Varying an antibody Fv against a halobacterial DUF7344 protein

The starting design is an antibody Fv modelled against a DUF7344 domain-containing protein from Halobacteria. It sits across the end of a helix and the following loop, near the target's C-terminus.

Target: MMTHSLDACLRLVADQHRRRIIHHLRHEATGATTFDDLVEQIHRRASDSKNGPPQDRDKLAIQFHHTHLPKLADYGVVEFEHTTGTVRYHPDEQVEAVLDSLPGEVSLPNP

Starting design: VH: EVTLKESGPALVKPTQTLTLTCTFSGFSLSTDGASVGWIRQPPGKALEWLANISWFDIKLYNPSLKNRLTISKDTSKNQVVLTMTNMDPVDTATYYCARLEKHRFGVWGQGTMVTVSS VL: DIQMTQSPSSLSASVGDRVTITCLASEDIWGFLAWYQQKPGKAPKLLIYAASNLQSGVPSRFSGSGSGTDYTLTISSLQPEDFATYYCQQSDSAPPTFGGGTKVEIK

Backbone model:
Amino acid sequence: MMTHSLDACLRLVADQHRRRIIHHLRHEATGATTFDDLVEQIHRRASDSKNGPPQDRDKLAIQFHHTHLPKLADYGVVEFEHTTGTVRYHPDEQVEAVLDSLPGEVSLPNP
Amino acid sequence: EVTLKESGPALVKPTQTLTLTCTFSGFSLSTDGASVGWIRQPPGKALEWLANISWFDIKLYNPSLKNRLTISKDTSKNQVVLTMTNMDPVDTATYYCARLEKHRFGVWGQGTMVTVSS
Amino acid sequence: DIQMTQSPSSLSASVGDRVTITCLASEDIWGFLAWYQQKPGKAPKLLIYAASNLQSGVPSRFSGSGSGTDYTLTISSLQPEDFATYYCQQSDSAPPTFGGGTKVEIK
Repeated sequence: MMTHSLDACLRLVADQHRRRIIHHLRHEATGATTFDDLVEQIHRRASDSKNGPPQDRDKLAIQFHHTHLPKLADYGVVEFEHTTGTVRYHPDEQVEAVLDSLPGEVSLPNP
Repeated sequence: EVTLKESGPALVKPTQTLTLTCTFSGFSLSTDGASVGWIRQPPGKALEWLANISWFDIKLYNPSLKNRLTISKDTSKNQVVLTMTNMDPVDTATYYCARLEKHRFGVWGQGTMVTVSS
Repeated sequence: DIQMTQSPSSLSASVGDRVTITCLASEDIWGFLAWYQQKPGKAPKLLIYAASNLQSGVPSRFSGSGSGTDYTLTISSLQPEDFATYYCQQSDSAPPTFGGGTKVEIK
């Protein structure tokens, strides 16, 4: 178990996609989902929201695979099993405390 | 025991700036994973969220009012201050501060009635 | 912004009645819904959070249910102290938004 600074935590959750990934994973009953399901659910919600034009699903999948999940994994809040496509959530007290203190689960002001 | 109390003027003239102070006890905005929000309620009407400030100093504002609102905290005094510019009679309401924790407003102040009139 | 529509806007009921209040969100709020009770001249009081979890100190006759866009507050056996206005509030996305309220009156 690694202890991270508040500054490291805030950098982790500053990105909207990483907040949406954490939000989705926190609400999975088993604490895990597949990469494909994660991308699909977040793409579907982004397509229905006020967050501008819908992103290409394939572009989103690339961002998740090469940027967002690696950063979440390096911090220790997810475990990504590449061979099965399984994404597991590992709750972090500080990350949850930061997100829990916002009036909306997935909302911060756009950077 | 968590408590919050609002203070400020009961009467404000149109165009003036309203300043409200929320004084709280039983928790700290420096460490406890909480935030303080302001919510108002015009007489006989529904609740409207105005702003929040978190323990890590992130400030969020209702987009319909964001050019009029400023929120700040003084963690050493256990206070949160809301400033709202250019008051109008439609802003007449009871103003509440409340602690937000885990996405819910679990503890509310008693509220302070602010009337905006000439 | 996510709009919350409550129904009915008011209802009359007798002590002992089962009361049901509905809240509809304009988009999926993933169960991030709270219910508040407010009596005249008083601040709102949290009853239910995360759609179905009872706040500490709230009587078990209050329950919440729902998912997606459709949520319900139920009072299984109405008591004299339950005559109040009830509000739902979504906490999925900022700004958090409230329903218009449901006034529960004595018949």

Binder residues carry H: for the heavy chain or L: for the light chain, and target residues have no prefix. Numbering runs sequentially along each chain. All structures and binding effects here are computed predictions, not experimental findings.

H:W55 and H:F56 cover a hydrophobic patch formed by L6, L10, A97 and V98. H:S35 and the CDR-H3 loop hold the helix end around D100 and S101, while both chains surround P103. CDR-L3 follows the target backbone from E105 to S107, and CDR-L1 reaches H23 and R45. This design is the first baseline, and a candidate's substitutions carry forward only if it ranks higher.

1. Is the H:K102N, L:S91Y candidate a tighter or looser binder than the baseline? Prediction: Much looser. The original residues make backbone hydrogen bonds to D100 and E105, respectively. Such bonds can survive a side-chain swap, so crowding by tyrosine is one possibility, but the candidate has no reliable pose to check.

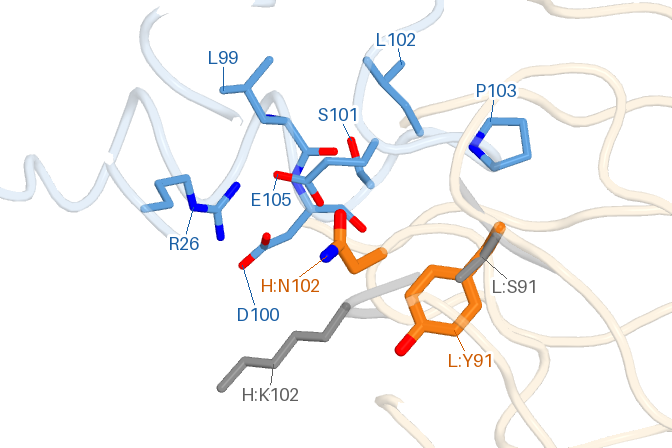
H:K102N and L:S91Y overlaid on the baseline pose near D100 and E105, with old side chains gray, new ones orange and target residues blue. Each close-up shows one of several predicted models, with close polar atoms joined by dashes; a bond that most other predictions lack is treated as absent in the text.

2. What happens to binding with H:A34G and H:H103P? Prediction: It drops sharply. H:A34 only grazes S101, but H:H103 hydrogen-bonds to D100, L102 and E105. Proline lacks both a backbone NH and a polar side chain, a plausible cause, although no dependable complex emerges.

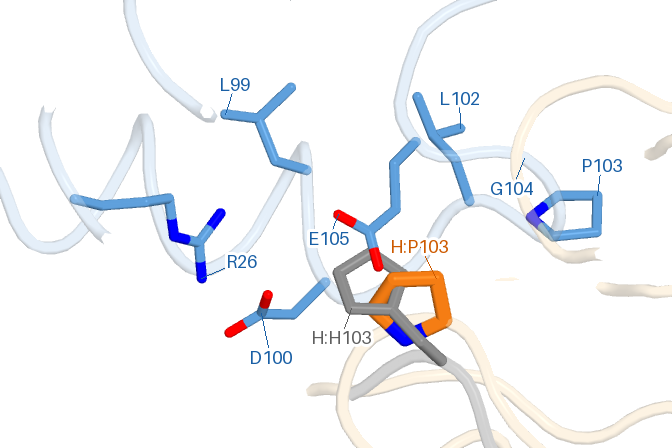
The H:H103P site beside D100, L102 and E105.

3. How would H:K102H, L:W30H and L:S93Q change engagement with the target? Prediction: They weaken it greatly. In the baseline, H:K102 rests on D100, L:W30 lies against R45, and L:S93 skims the target loop. Histidine offers arginine less aromatic surface than tryptophan does, but with the new pose uncertain, the cause stays open.

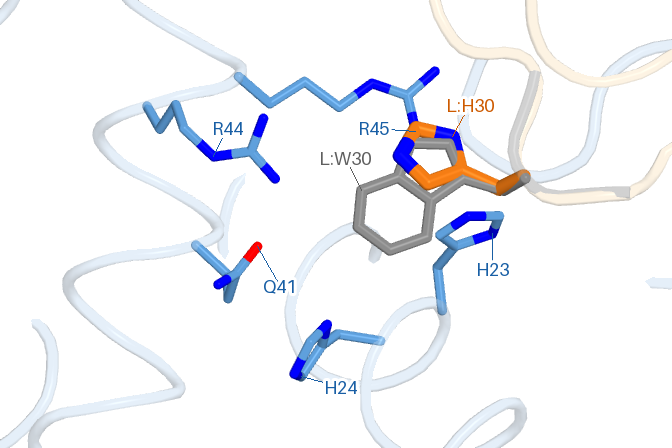
L:W30H overlaid on the baseline pose near H23 and R45.

4. Do H:L100Y and L:D92W make a tighter or looser binder? Prediction: Much tighter. Tyrosine keeps leucine's contacts with S101, L102 and P103, and aromatic rings often pair well with proline. L:W92 trades a salt bridge to R45 and backbone bonds to E105 and V106 for packing against H23, R45 and V106. CDR-H2 also gains contact with L102. More buried surface may explain the gain, though neither substitution is tested alone. Both enter the baseline.

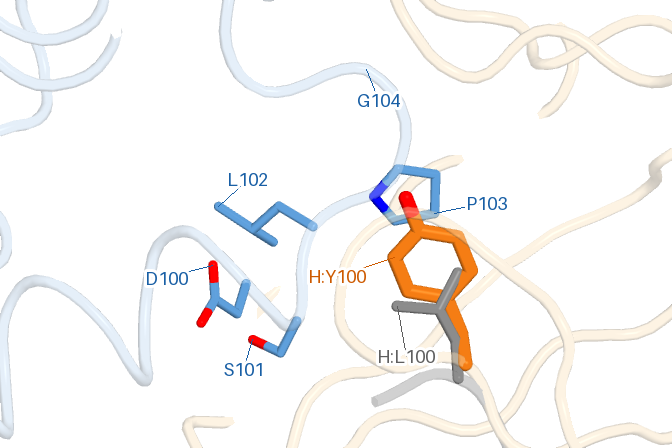
H:L100Y beside S101, L102 and P103.

5. What happens to binding with H:S35F, H:Y100W and L:S91I? Prediction: It falls steeply. The baseline serines bond to the backbone at S101 and, now, G104, while H:Y100 covers S101 through P103. Three larger side chains may overfill this space, though the candidate cannot be placed with confidence.

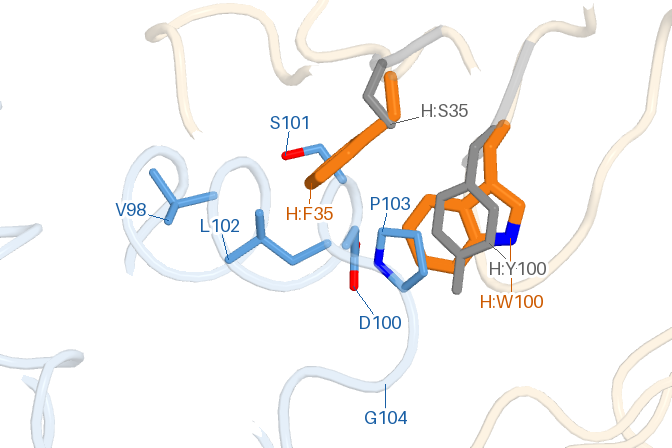
H:Y100W and H:S35F overlaid on the baseline pose around S101 and P103.

6. How would H:D32A, L:F32Q and L:W92S change engagement? Prediction: They strengthen it. L:S92 gives up tryptophan's packing and makes backbone bonds with V106 and S107. L:Q32 touches H23 as phenylalanine did, and H:A32, like the aspartate, hardly meets A97. Elsewhere, H:W55 regains hydrogen bonds to A97 and S101. Better polar pairing may outweigh the lost bulk. All three substitutions carry forward.

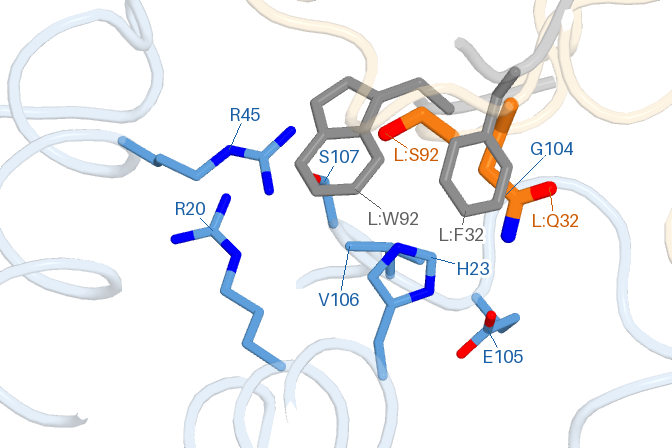
L:W92S and L:F32Q near H23, R45, V106 and S107.

7. Is the candidate with H:H103P, L:W30D and L:P96L tighter or looser? Prediction: Far looser. H:P103 loses histidine's hold on D100 and E105. L:D30 forms a salt bridge with R45 but sheds tryptophan's packing against R20, H23, I42 and V106. L:L96 still touches P103, so the first two changes are the likelier causes.

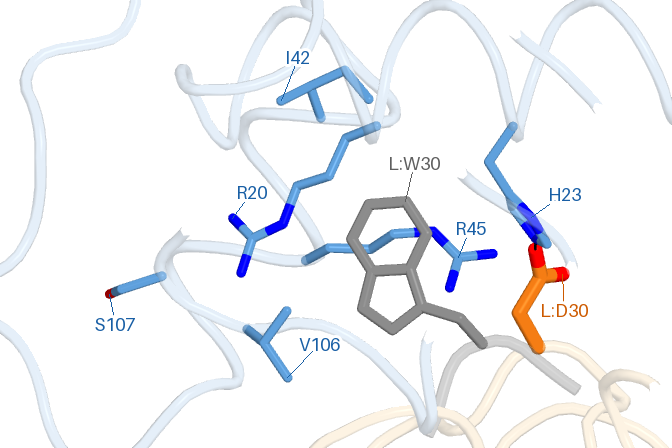
L:W30D among R20, H23, I42, R45 and V106.

8. What happens to binding with H:F56D and H:H103N? Prediction: It decreases greatly. H:F56 covers L6, L10, V98 and L102, whereas aspartate reaches only L6. Asparagine loses histidine's hydrogen bonds to D100. A charge on a greasy patch and a lost polar anchor probably both hurt.

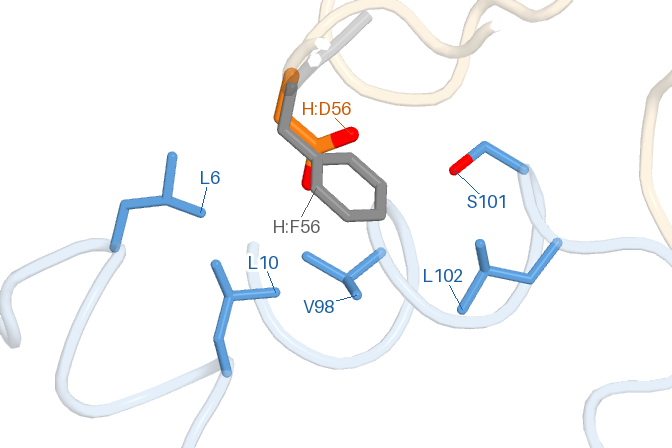
H:F56D facing L6, L10, V98 and L102.

9. How would H:N52I and L:S93K change engagement? Prediction: They weaken it. Isoleucine loses asparagine's contact with P103, perhaps because its branched shape fits poorly. Lysine reaches E105 from a position that had little contact, but forms no salt bridge, and H:H103 stops packing against that glutamate.

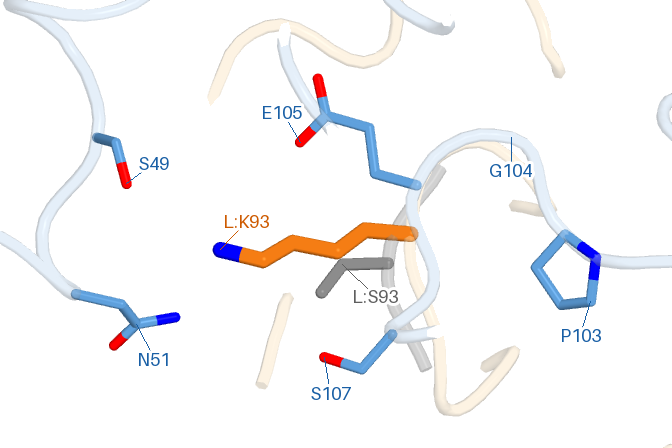
L:S93K near G104, E105 and S107.

10. Do L:S91N and L:P96L give a tighter or looser binder? Prediction: Tighter. L:N91 keeps the backbone bond to G104, and L:L96 sits against P103 as proline did. Leucine may fill that space better, but the contacts do not explain the gain. Both substitutions join the baseline.

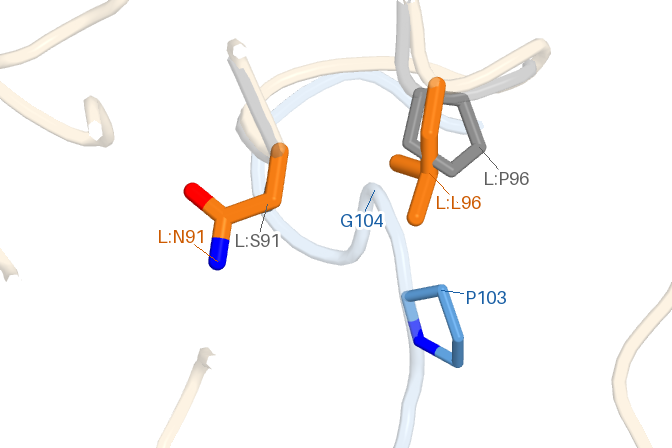
L:S91N and L:P96L beside P103 and G104.

11. What happens to binding with H:W55F, L:W30D and L:Q32F? Prediction: It declines sharply. Lacking tryptophan's ring NH, H:F55 loses the hydrogen bonds to A97 and S101. L:D30 again swaps broad packing for polar links to H23 and R45, while L:F32 keeps H23 and adds G104. The pose shifts, and H:N52 and H:Y100 leave P103, so blame is hard to assign.

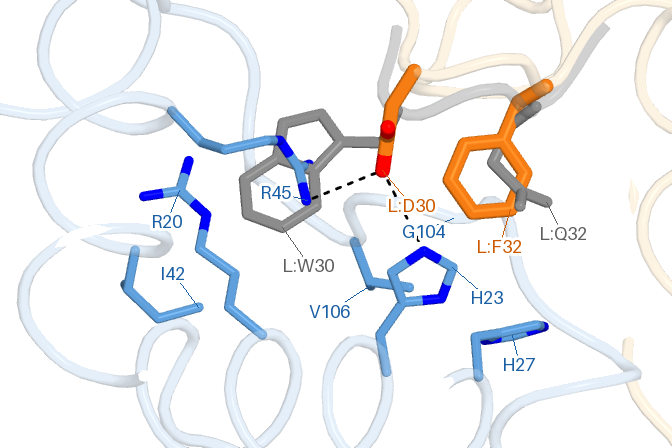
L:W30D and L:Q32F near H23, R45 and G104.

12. How would H:S35A, H:F56E and H:H103Y change engagement? Prediction: They weaken it severely. Alanine cannot make serine's hydrogen bond to S101. Glutamate gains a bond to S101 but loses L10 and L102, and tyrosine leaves D100 for P103 and G104. The new contacts apparently cannot make up for three disturbed anchors.

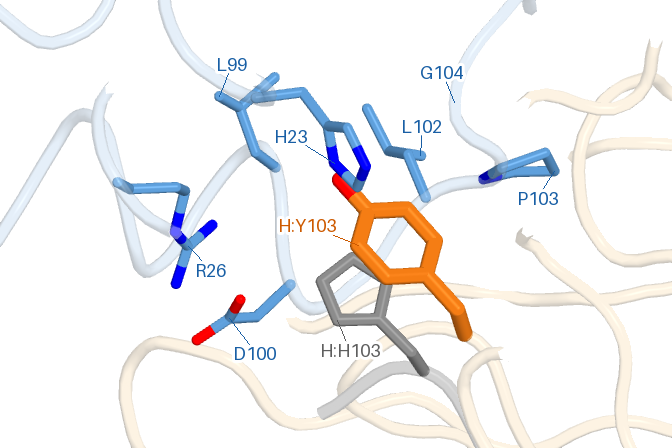
H:H103Y near D100, P103 and G104.

13. Is the H:G33V, H:L60D candidate tighter or looser? Prediction: Much looser. H:G33 lies just within reach of A97 and S101, and H:L60 rests against P103 and L108. No trustworthy pose results, but valine could strain the CDR-H1 loop, and aspartate would put a charge among nonpolar neighbours.

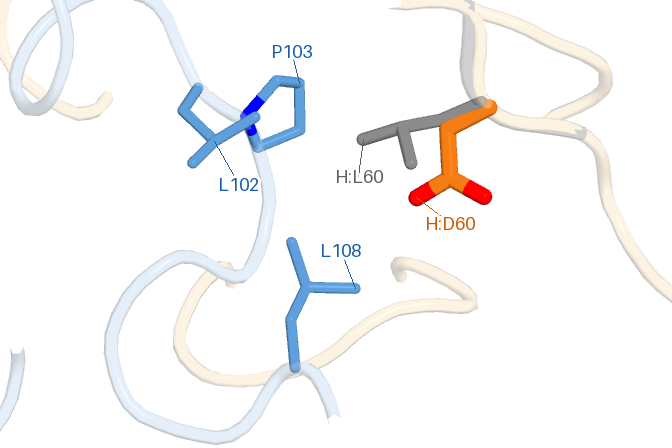
H:L60D overlaid on the baseline pose near L102, P103 and L108.

14. What happens to binding with L:S92N and L:S93R? Prediction: It drops a long way. L:N92 retains a bond to S107 and adds one to R45, while arginine extends onto N51 and S107. However, L:E27 loses its bond to N51, and L:D28 loses its R45 salt bridge and sits near the like-charged D48. The longer side chains may displace useful CDR-L1 contacts.

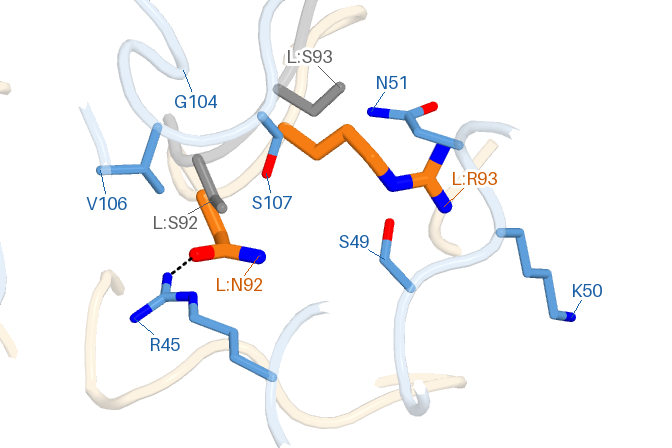
L:S92N and L:S93R near R45, N51 and S107.

15. How would H:S35D and H:Y100P change engagement? Prediction: They weaken it greatly. H:S35 bonds to the S101 backbone, and H:Y100 covers S101 and P103. The new arrangement is unresolved, but burying a charge there while replacing an aromatic ring with rigid proline is plausibly costly.

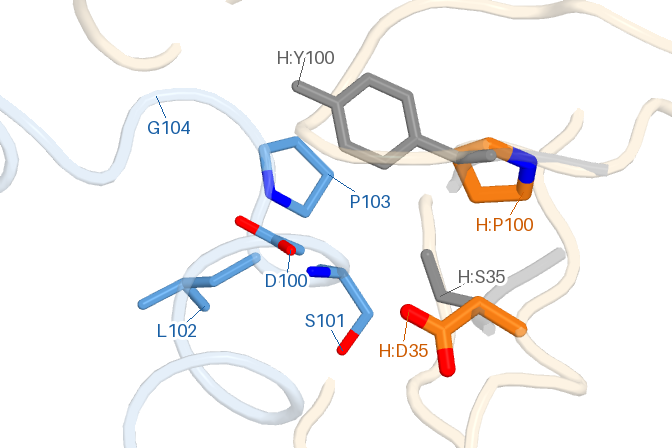
H:Y100P and H:S35D overlaid on the baseline pose around S101 and P103.

16. Do H:A34M, H:W55F and H:F105Y make a tighter or looser binder? Prediction: Neither; affinity is about the same, and the baseline stays. H:M34 and H:Y105 only brush the target. H:F55 loses L6 and two hydrogen bonds but still covers A97 and V98. This tolerance suggests that the light-chain changes drive candidate 11's loss, though compensation here is possible.

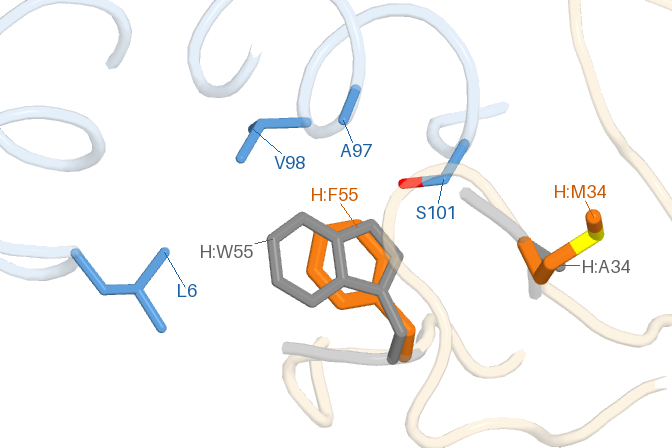
H:W55F and H:A34M near L6, A97, V98 and S101.

17. What happens to binding with H:Y100G and L:Q32L? Prediction: It decreases. Glycine gives up the packing against S101 and P103, and the hydrogen bonds from the H:S35 and H:H103 side chains disappear too. L:L32 keeps H23 and adds V106, seemingly too little to offset the missing ring.

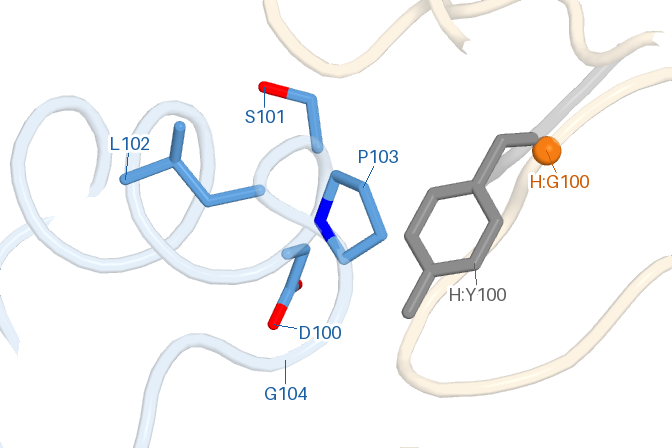
H:Y100G beside D100, S101 and P103.

18. How would H:S54D and L:D28N change engagement? Prediction: They weaken it sharply. H:S54 sits at the edge of S101, where a carboxylate may be hard to accommodate, and neutral asparagine cannot keep L:D28's salt bridge to R45. Without a credible pose, both explanations remain tentative.

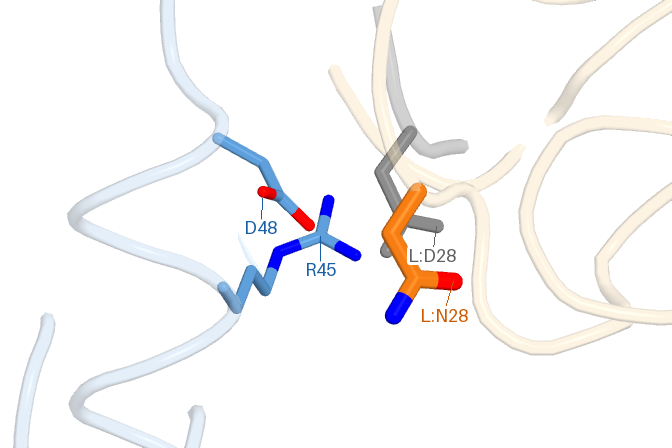
The L:D28N site near R45 and D48.

Candidate 10 is the best of the series and is predicted to bind far better than the start. It differs by H:D32A, H:L100Y, L:F32Q, L:S91N, L:D92S and L:P96L, and its interface is modelled with confidence.

Final design: VH: EVTLKESGPALVKPTQTLTLTCTFSGFSLSTAGASVGWIRQPPGKALEWLANISWFDIKLYNPSLKNRLTISKDTSKNQVVLTMTNMDPVDTATYYCARYEKHRFGVWGQGTMVTVSS VL: DIQMTQSPSSLSASVGDRVTITCLASEDIWGQLAWYQQKPGKAPKLLIYAASNLQSGVPSRFSGSGSGTDYTLTISSLQPEDFATYYCQQNSSAPLTFGGGTKVEIK

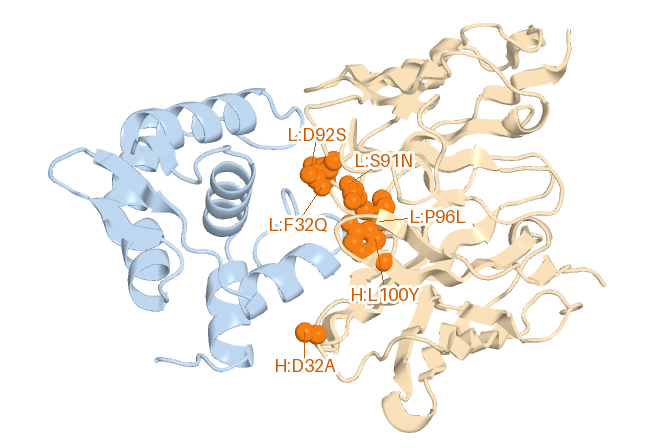
The final complex, with the target pale blue, the binder pale orange and side chains that differ from the start as orange spheres.

So what does this target want? Every candidate combines substitutions, so preferences at single positions are inferences. On the heavy chain, the predictions favor aromatic cover for the patch around V98: phenylalanine at H:56 and tryptophan, or possibly phenylalanine, at H:55. The helix end suits a small hydroxyl at H:35 for S101, with H:K102 and H:H103 holding D100. Around P103, the favored set is H:Y100, H:N52 and leucines at H:60 and L:96.

On the light chain, the predictions favor a broad tryptophan at L:30 across R20, H23, R45 and V106, glutamine at L:32 beside H23, and an acid at L:28 for R45. Compact polar residues at L:91 and L:92 pair with the target backbone at G104 and S107.

The modelled losses argue against acids at H:56, H:60 or L:30, replacing H:H103, stripping the ring from H:100, adding bulk or charge at H:35, and long basic side chains at L:93. An added salt bridge or hydrogen bond is not expected to help much when it costs broad packing or a neighbour's contacts.